# Mutating a minibinder against a DUF433 protein

How does a small protein grip a surface that is both oily and charged? This site on a bacterial DUF433 domain-containing protein sets hydrophobic loop residues among aspartates, an arginine and other polar groups. A binder has to cover the nonpolar patches while finding partners for any polar atoms it buries.

Target sequence: MALNLQADSASATQRLSQIVEKDPAKLGGEPVFRGTRVPVKSLFDHLGAGDSVDTFMDDFPGVTREQIQAVLEAAGQHLLEEVQNR

Starting binder: SSDEVEKELNKRLLKAYKRFKRLKKEYGNSPLFPSEEDRNAIINEIVEGHKQKVKAIRLLVIEEAKKKAAAAQ

The predicted pose of the binder on its target:
Amino acid sequence: MALNLQADSASATQRLSQIVEKDPAKLGGEPVFRGTRVPVKSLFDHLGAGDSVDTFMDDFPGVTREQIQAVLEAAGQHLLEEVQNR
Amino acid sequence: SSDEVEKELNKRLLKAYKRFKRLKKEYGNSPLFPSEEDRNAIINEIVEGHKQKVKAIRLLVIEEAKKKAAAAQ
């Protein structure tokens, strides 16, 4: 996890580019965890269905805890910024 | 006992297998994977996850049995 969050949206975006990839040749450009073909959307679908992060990692061993944590942090920060700008 | 260990192992392996089958069906039919290459890749990931989960279950059950035997001395 990054130690400096002063530019939260920019920092989260920079970390996501290192963790997530978007390639037109893979899943038609659907964002996936870098180095895999596991959609980032799948993480949220599984968590929303009540699966733990540990269960998700067991199902998709190519995805690391660091990647998952980075995505969750970025999504949470984006939501908070959206609410604060209302 | 050996019989209790085998029963516990089979219980956990059955649960893992049921989840594996559900995941294969769900992802094999998902519109997020429009090409055969993409579908094969995600199915292979799910298969690999199942293989690793089975291996982990066997090791965990054996280790738990060893701890119970040691604690009973």

The binder has 73 residues and meets the target through two helices and the loop between them. All structures and binding outcomes here are computed, not measured. Each mutant is made from, and compared with, the best design so far, called the parent.

## Y17E, I43L and K53R

Is the mutant carrying Y17E, I43L and K53R predicted to be the better binder?

Result: Yes, predicted better, and it becomes the parent.

In binder helix 2, R53 lies against target D58 and forms a salt bridge with D59, as lysine did. Positions 17 and 43 have no lasting target contact before or after. Binder R19 stops packing against D59. Arginine's broad, charged tip may suit this acidic patch, but the contacts show no clear gain, and no single mutation can take the credit.

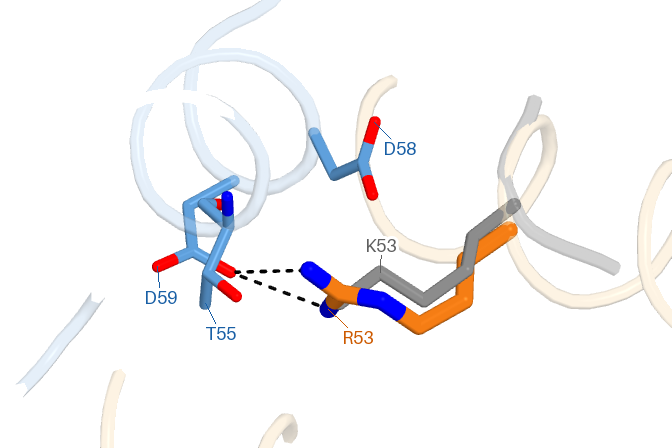
K53R beside target T55, D58 and D59, with the old side chain gray, the new one orange and target residues blue. Here and below, any dashes link polar atoms that lie close in one sampled model; the text counts only contacts that most of the models share.

## Y27N

Would you expect Y27N to loosen the binder's hold?

Result: Yes, the predicted hold loosens greatly. The parent stays.

Binder Y27, in helix 1, hydrogen bonds to target S42 and H46 and rests against S42 and F60. With asparagine, the binder cannot be placed reliably. The short amide probably lacks both the reach and the nonpolar surface of tyrosine.

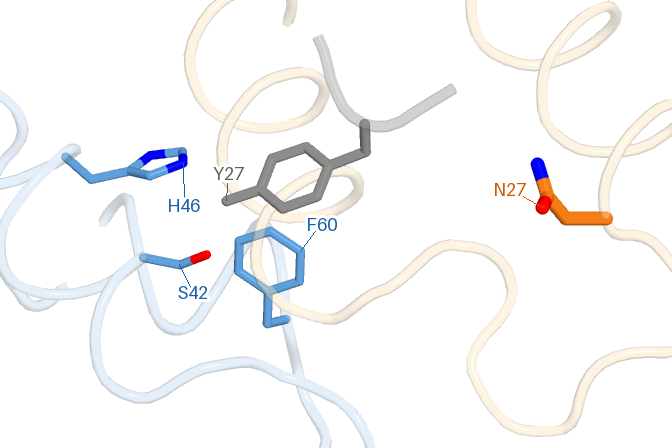
Y27N, laid onto the parent's pose, with target S42, H46 and F60.

## E26I and E45S

Does the mutant with E26I and E45S bind more tightly than the parent?

Result: No, it is predicted to bind far less tightly and is dropped.

Binder E45, in helix 2, lies along target F60 and P61 and hydrogen bonds to the G62 backbone. Serine only grazes D59, F60 and P61. Binder P34 also loses contact with target L27, and binder R53 with D58. Position 26, in helix 1, makes no regular contact either way, so suspicion falls on shortening E45.

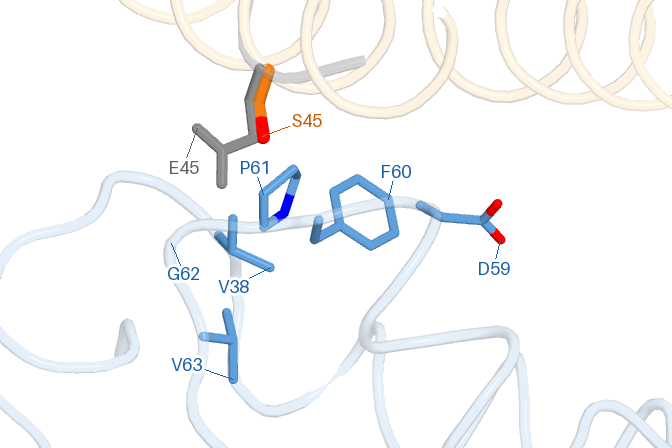
E45S near target F60, P61 and G62.

## E45S and Q52K

Does E45S together with Q52K help, hurt or make no difference?

Result: It hurts predicted binding badly. The parent is kept.

Serine again gives up the G62 hydrogen bond and hardly reaches the loop. Further along binder helix 2, Q52 touches target P61, whereas lysine finds no stable partner. Two poor mutants now share E45S, which strengthens the case against it without isolating it.

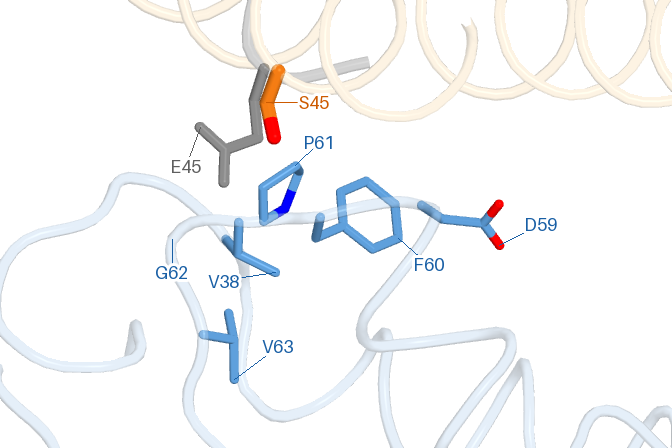
E45S with target D59, F60, P61 and G62.

## R19Q, Y27W and G49P

Do R19Q, Y27W and G49P together improve or worsen binding?

Result: They worsen it sharply in the prediction, and none is retained.

The binding arrangement becomes uncertain. In binder helix 1, glutamine cannot reproduce R19's salt bridges to target D51 and D59, and tryptophan lacks Y27's hydroxyl. Proline may distort helix 2 where G49 skims target D58, D59 and P61. Any of these could be responsible.

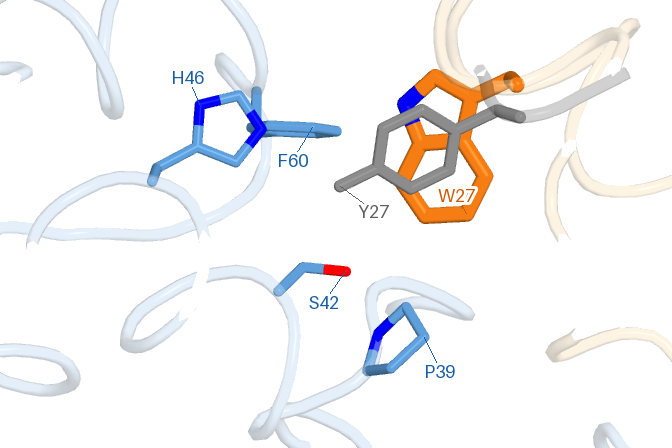
Y27W near target P39, S42, H46 and F60.

## Y27K

Is the Y27K mutant predicted to be the better binder?

Result: No, predicted far worse. The parent stands.

Again no dependable placement emerges. Lysine is long and can donate hydrogen bonds, but it brings a positive charge and has no ring to set against target F60. Reach alone seems insufficient to replace tyrosine beside S42 and H46.

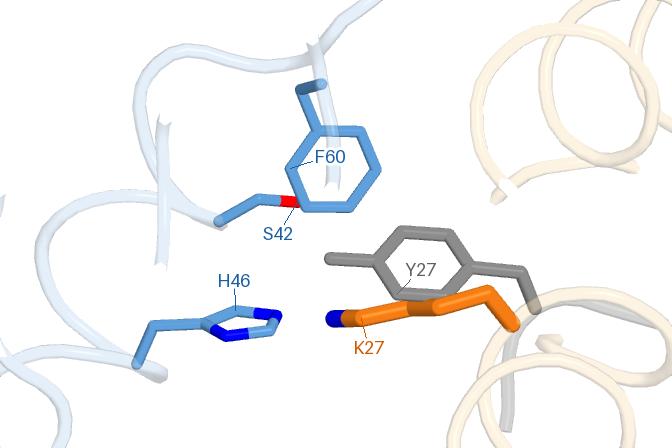
Y27K with target S42, H46 and F60.

## A41M and E45I

Would you expect A41M with E45I to loosen the hold?

Result: Yes, it loosens in the model, and the pair is set aside.

In binder helix 2, methionine touches target R37 as alanine did. I45 meets target V38 and F60 but gives up P61 and the G62 hydrogen bond. Binder E37 loses its salt bridge to R37, while binder L32 gains contact with target K41. Nonpolar contact may partly compensate, since the decline is milder than in the serine mutants.

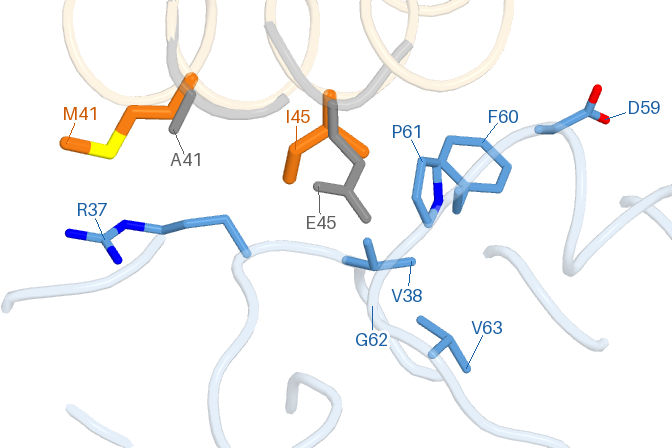
E45I and A41M near target R37, V38, F60, P61 and G62.

## L32E, P34E and I46F

Does combining L32E, P34E and I46F give tighter binding than the parent?

Result: No, computed binding is much weaker. The parent remains.

In the parent's loop, L32 touches target E30 and P39, and P34 touches target L27. Binder I46, in helix 2, meets F60. The mutant has no trustworthy docked position. Glutamates may suit the nonpolar partners poorly or be repelled by E30, and phenylalanine may crowd F60, but these effects cannot be separated.

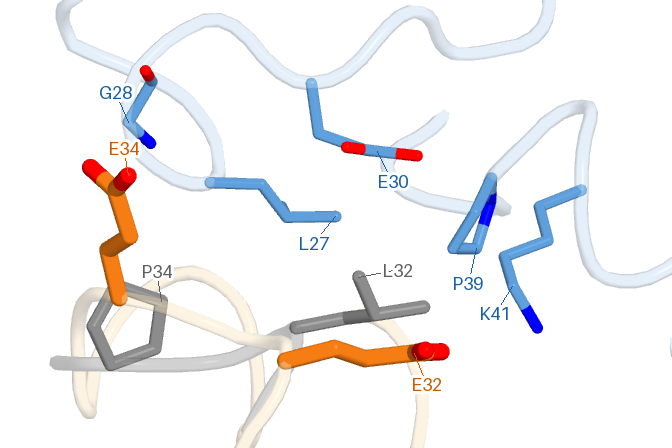
L32E and P34E, laid onto the parent's pose, near target L27, E30 and P39.

## K67A

How would you rate K67A: helpful, harmful or neutral?

Result: About neutral in the prediction, so it is not adopted.

Position 67 lies late in binder helix 2, and neither lysine nor alanine engages the target there. Removing this charge appears to matter little.

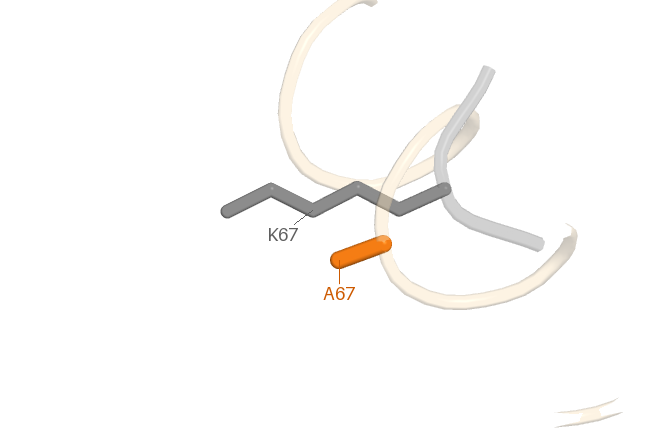
K67A, with no target residue close enough to draw.

## L23T and D38Y

Do L23T and D38Y improve or worsen binding?

Result: They are predicted to worsen it greatly and are discarded.

Binder D38, in helix 2, forms a salt bridge with target R37, touches target L27 and hydrogen bonds to its backbone. Tyrosine removes the charge and adds bulk. Threonine shortens L23, which meets target D59 from helix 1. The mutant's position is unresolved, and either change could contribute.

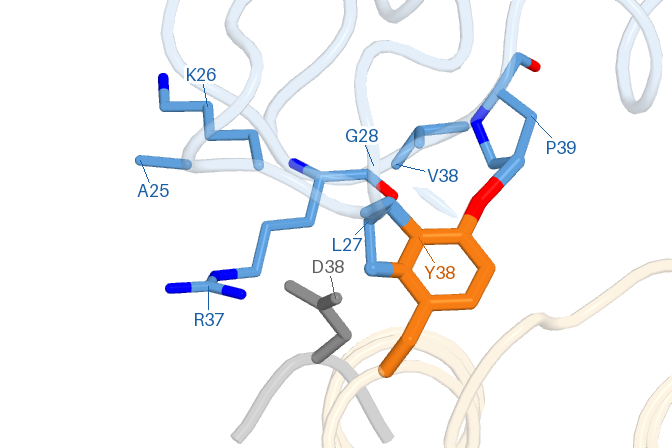
D38Y near target K26, L27 and R37.

## E26M, F33W and Q52Y

Is the mutant with E26M, F33W and Q52Y predicted to bind better?

Result: No, predicted much worse. The parent is unchanged.

Binder F33 sits in the loop against target L27 and P39, Q52 meets target P61, and E26 has no persistent partner. Larger rings at 33 and 52 may not fit, but without a credible model of this complex, crowding is only a guess.

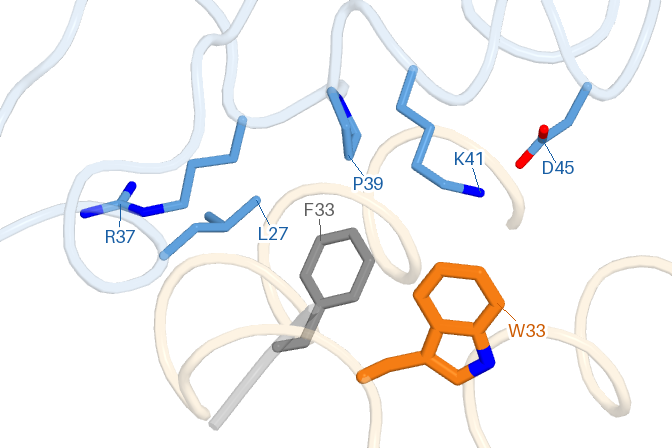
F33W, laid onto the parent's pose, near target L27, R37 and P39.

## K21Q and V47T

Would you expect K21Q with V47T to loosen the hold?

Result: No, the predicted hold tightens, and this mutant becomes the parent.

K21Q removes a charge from binder helix 1, and V47T adds a hydroxyl to helix 2. Neither position consistently touches the target before or after, so contacts do not explain the gain. An effect on the binder's own fold is possible.

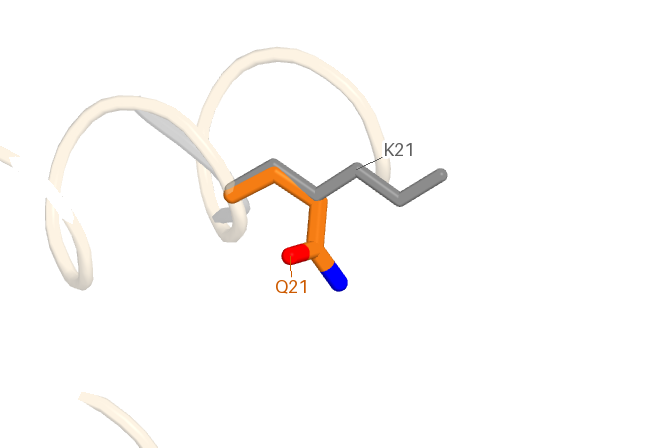
K21Q, with no target residue near enough to show.

## D38E and E45K

Does the mutant with D38E and E45K bind more tightly than the new parent?

Result: No, far less tightly by prediction. Neither mutation is kept.

The model cannot settle how the two proteins meet. D38E keeps the charge but lengthens the side chain serving target R37 and the L27 backbone. E45K reverses a charge, and lysine cannot accept a hydrogen bond from the G62 backbone. Either could disrupt binder helix 2's fit.

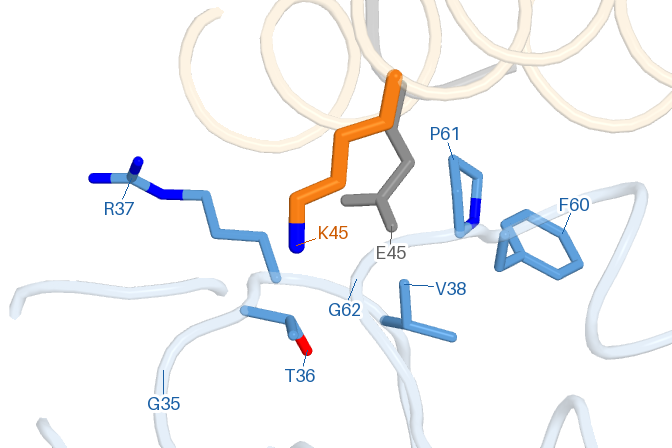
E45K, laid onto the parent's pose, near target F60, P61 and G62.

## Y27L, A41R and E45D

Do Y27L, A41R and E45D together help, hurt or change nothing?

Result: They hurt predicted binding severely. The parent stays.

No convincing arrangement is found. Leucine cannot make binder Y27's hydrogen bonds to target S42 and H46. Arginine replaces the small alanine touching target R37, inviting repulsion. Aspartate keeps E45's charge but may fall short of G62. The blame cannot be apportioned.

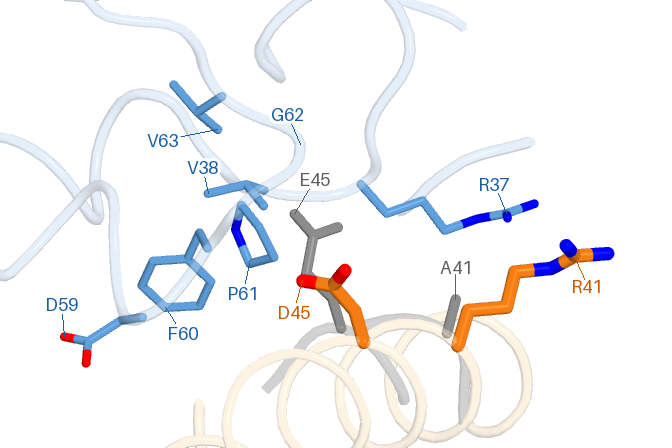
E45D and A41R, laid onto the parent's pose, near target R37, F60, P61 and G62.

## E26D and E45R

Does pairing E26D with E45R improve or worsen binding?

Result: It worsens computed binding by a wide margin and is rejected.

Binder R45 still lies along target F60 and P61, but the G62 hydrogen bond is gone, suggesting that packing there is not enough. D26 loses E26's faint touch with target H46. Helix 1's contacts also shift: binder L23 and Y27 gain packing against H46 while leaving D59 and F60 respectively, and R19 leaves T55. Binder L32 picks up target K41.

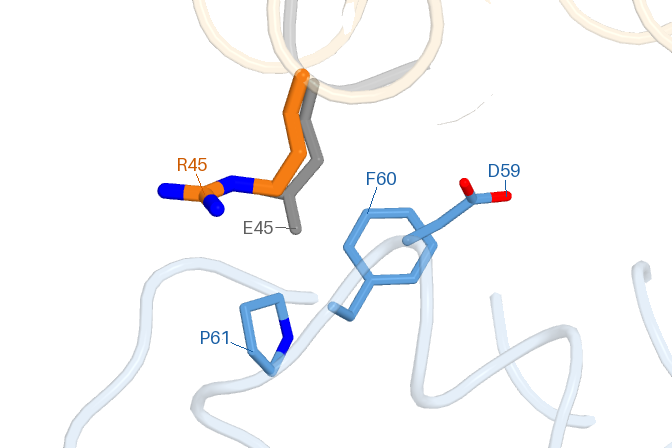
E45R near target D59, F60 and P61, with the parent laid onto the mutant's pose.

## P34S

Is the P34S mutant predicted to be the better binder?

Result: Yes, predicted better, and it is carried forward.

In this parent, loop residue P34 only brushes target L27, and serine makes no regular contact. Binder E37 gains packing against target R37, while R19 loses contact with T55. Replacing rigid proline may let the loop and the start of helix 2 settle more comfortably.

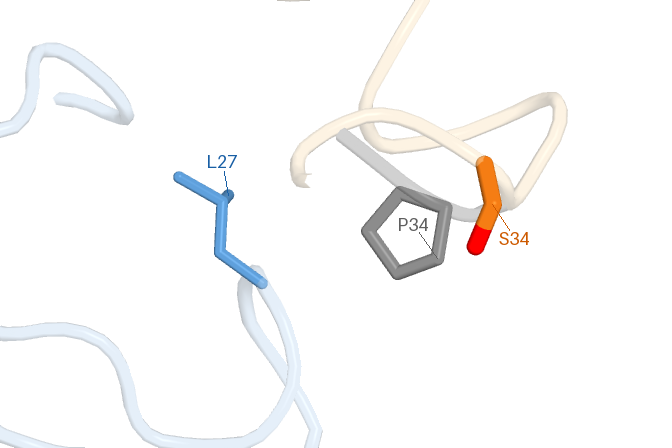
P34S near target L27.

## What this target wants

The best design overall carries Y17E, K21Q, P34S, I43L, V47T and K53R. It is predicted to bind far better than the starting design, with a confidently modelled interface.

Final binder: SSDEVEKELNKRLLKAEKRFQRLKKEYGNSPLFSSEEDRNAILNEITEGHKQRVKAIRLLVIEEAKKKAAAAQ

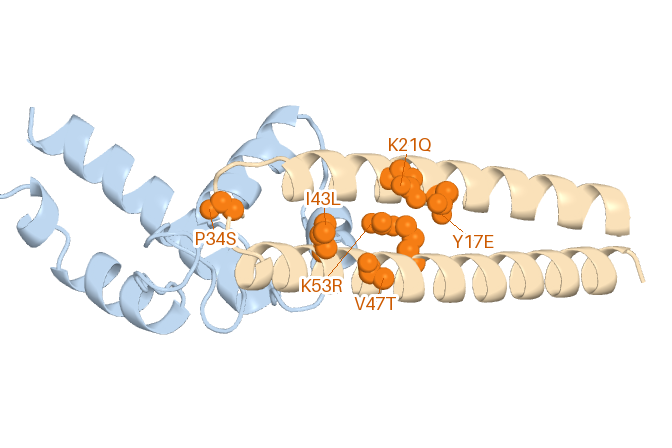
The final complex, with the target pale blue, the binder pale orange and side chains that differ from the start as orange spheres.

The predictions most directly favor tyrosine at binder position 27, with a hydroxyl for target S42 and H46 and a ring for F60. They also favor glutamate at 45, running along F60 and P61 to the G62 backbone, although that position was never mutated alone.

The preferred models pair binder R19 with target D51 and D59, R53 with D59, and acidic E37 and D38 with target R37. D38 also holds the target L27 backbone. Nonpolar side chains fill in between: binder F33 against target L27 and P39, I42 against V38 and F60, I46 against F60, and small A41 beside R37.

The predictions argue against replacing Y27 or E45 and, less specifically, against adding bulk at 33, 38, 41 or 46. They favor preserving these contacts and exploring the margins, since of the retained mutations only K53R sits at a position that steadily touches the target.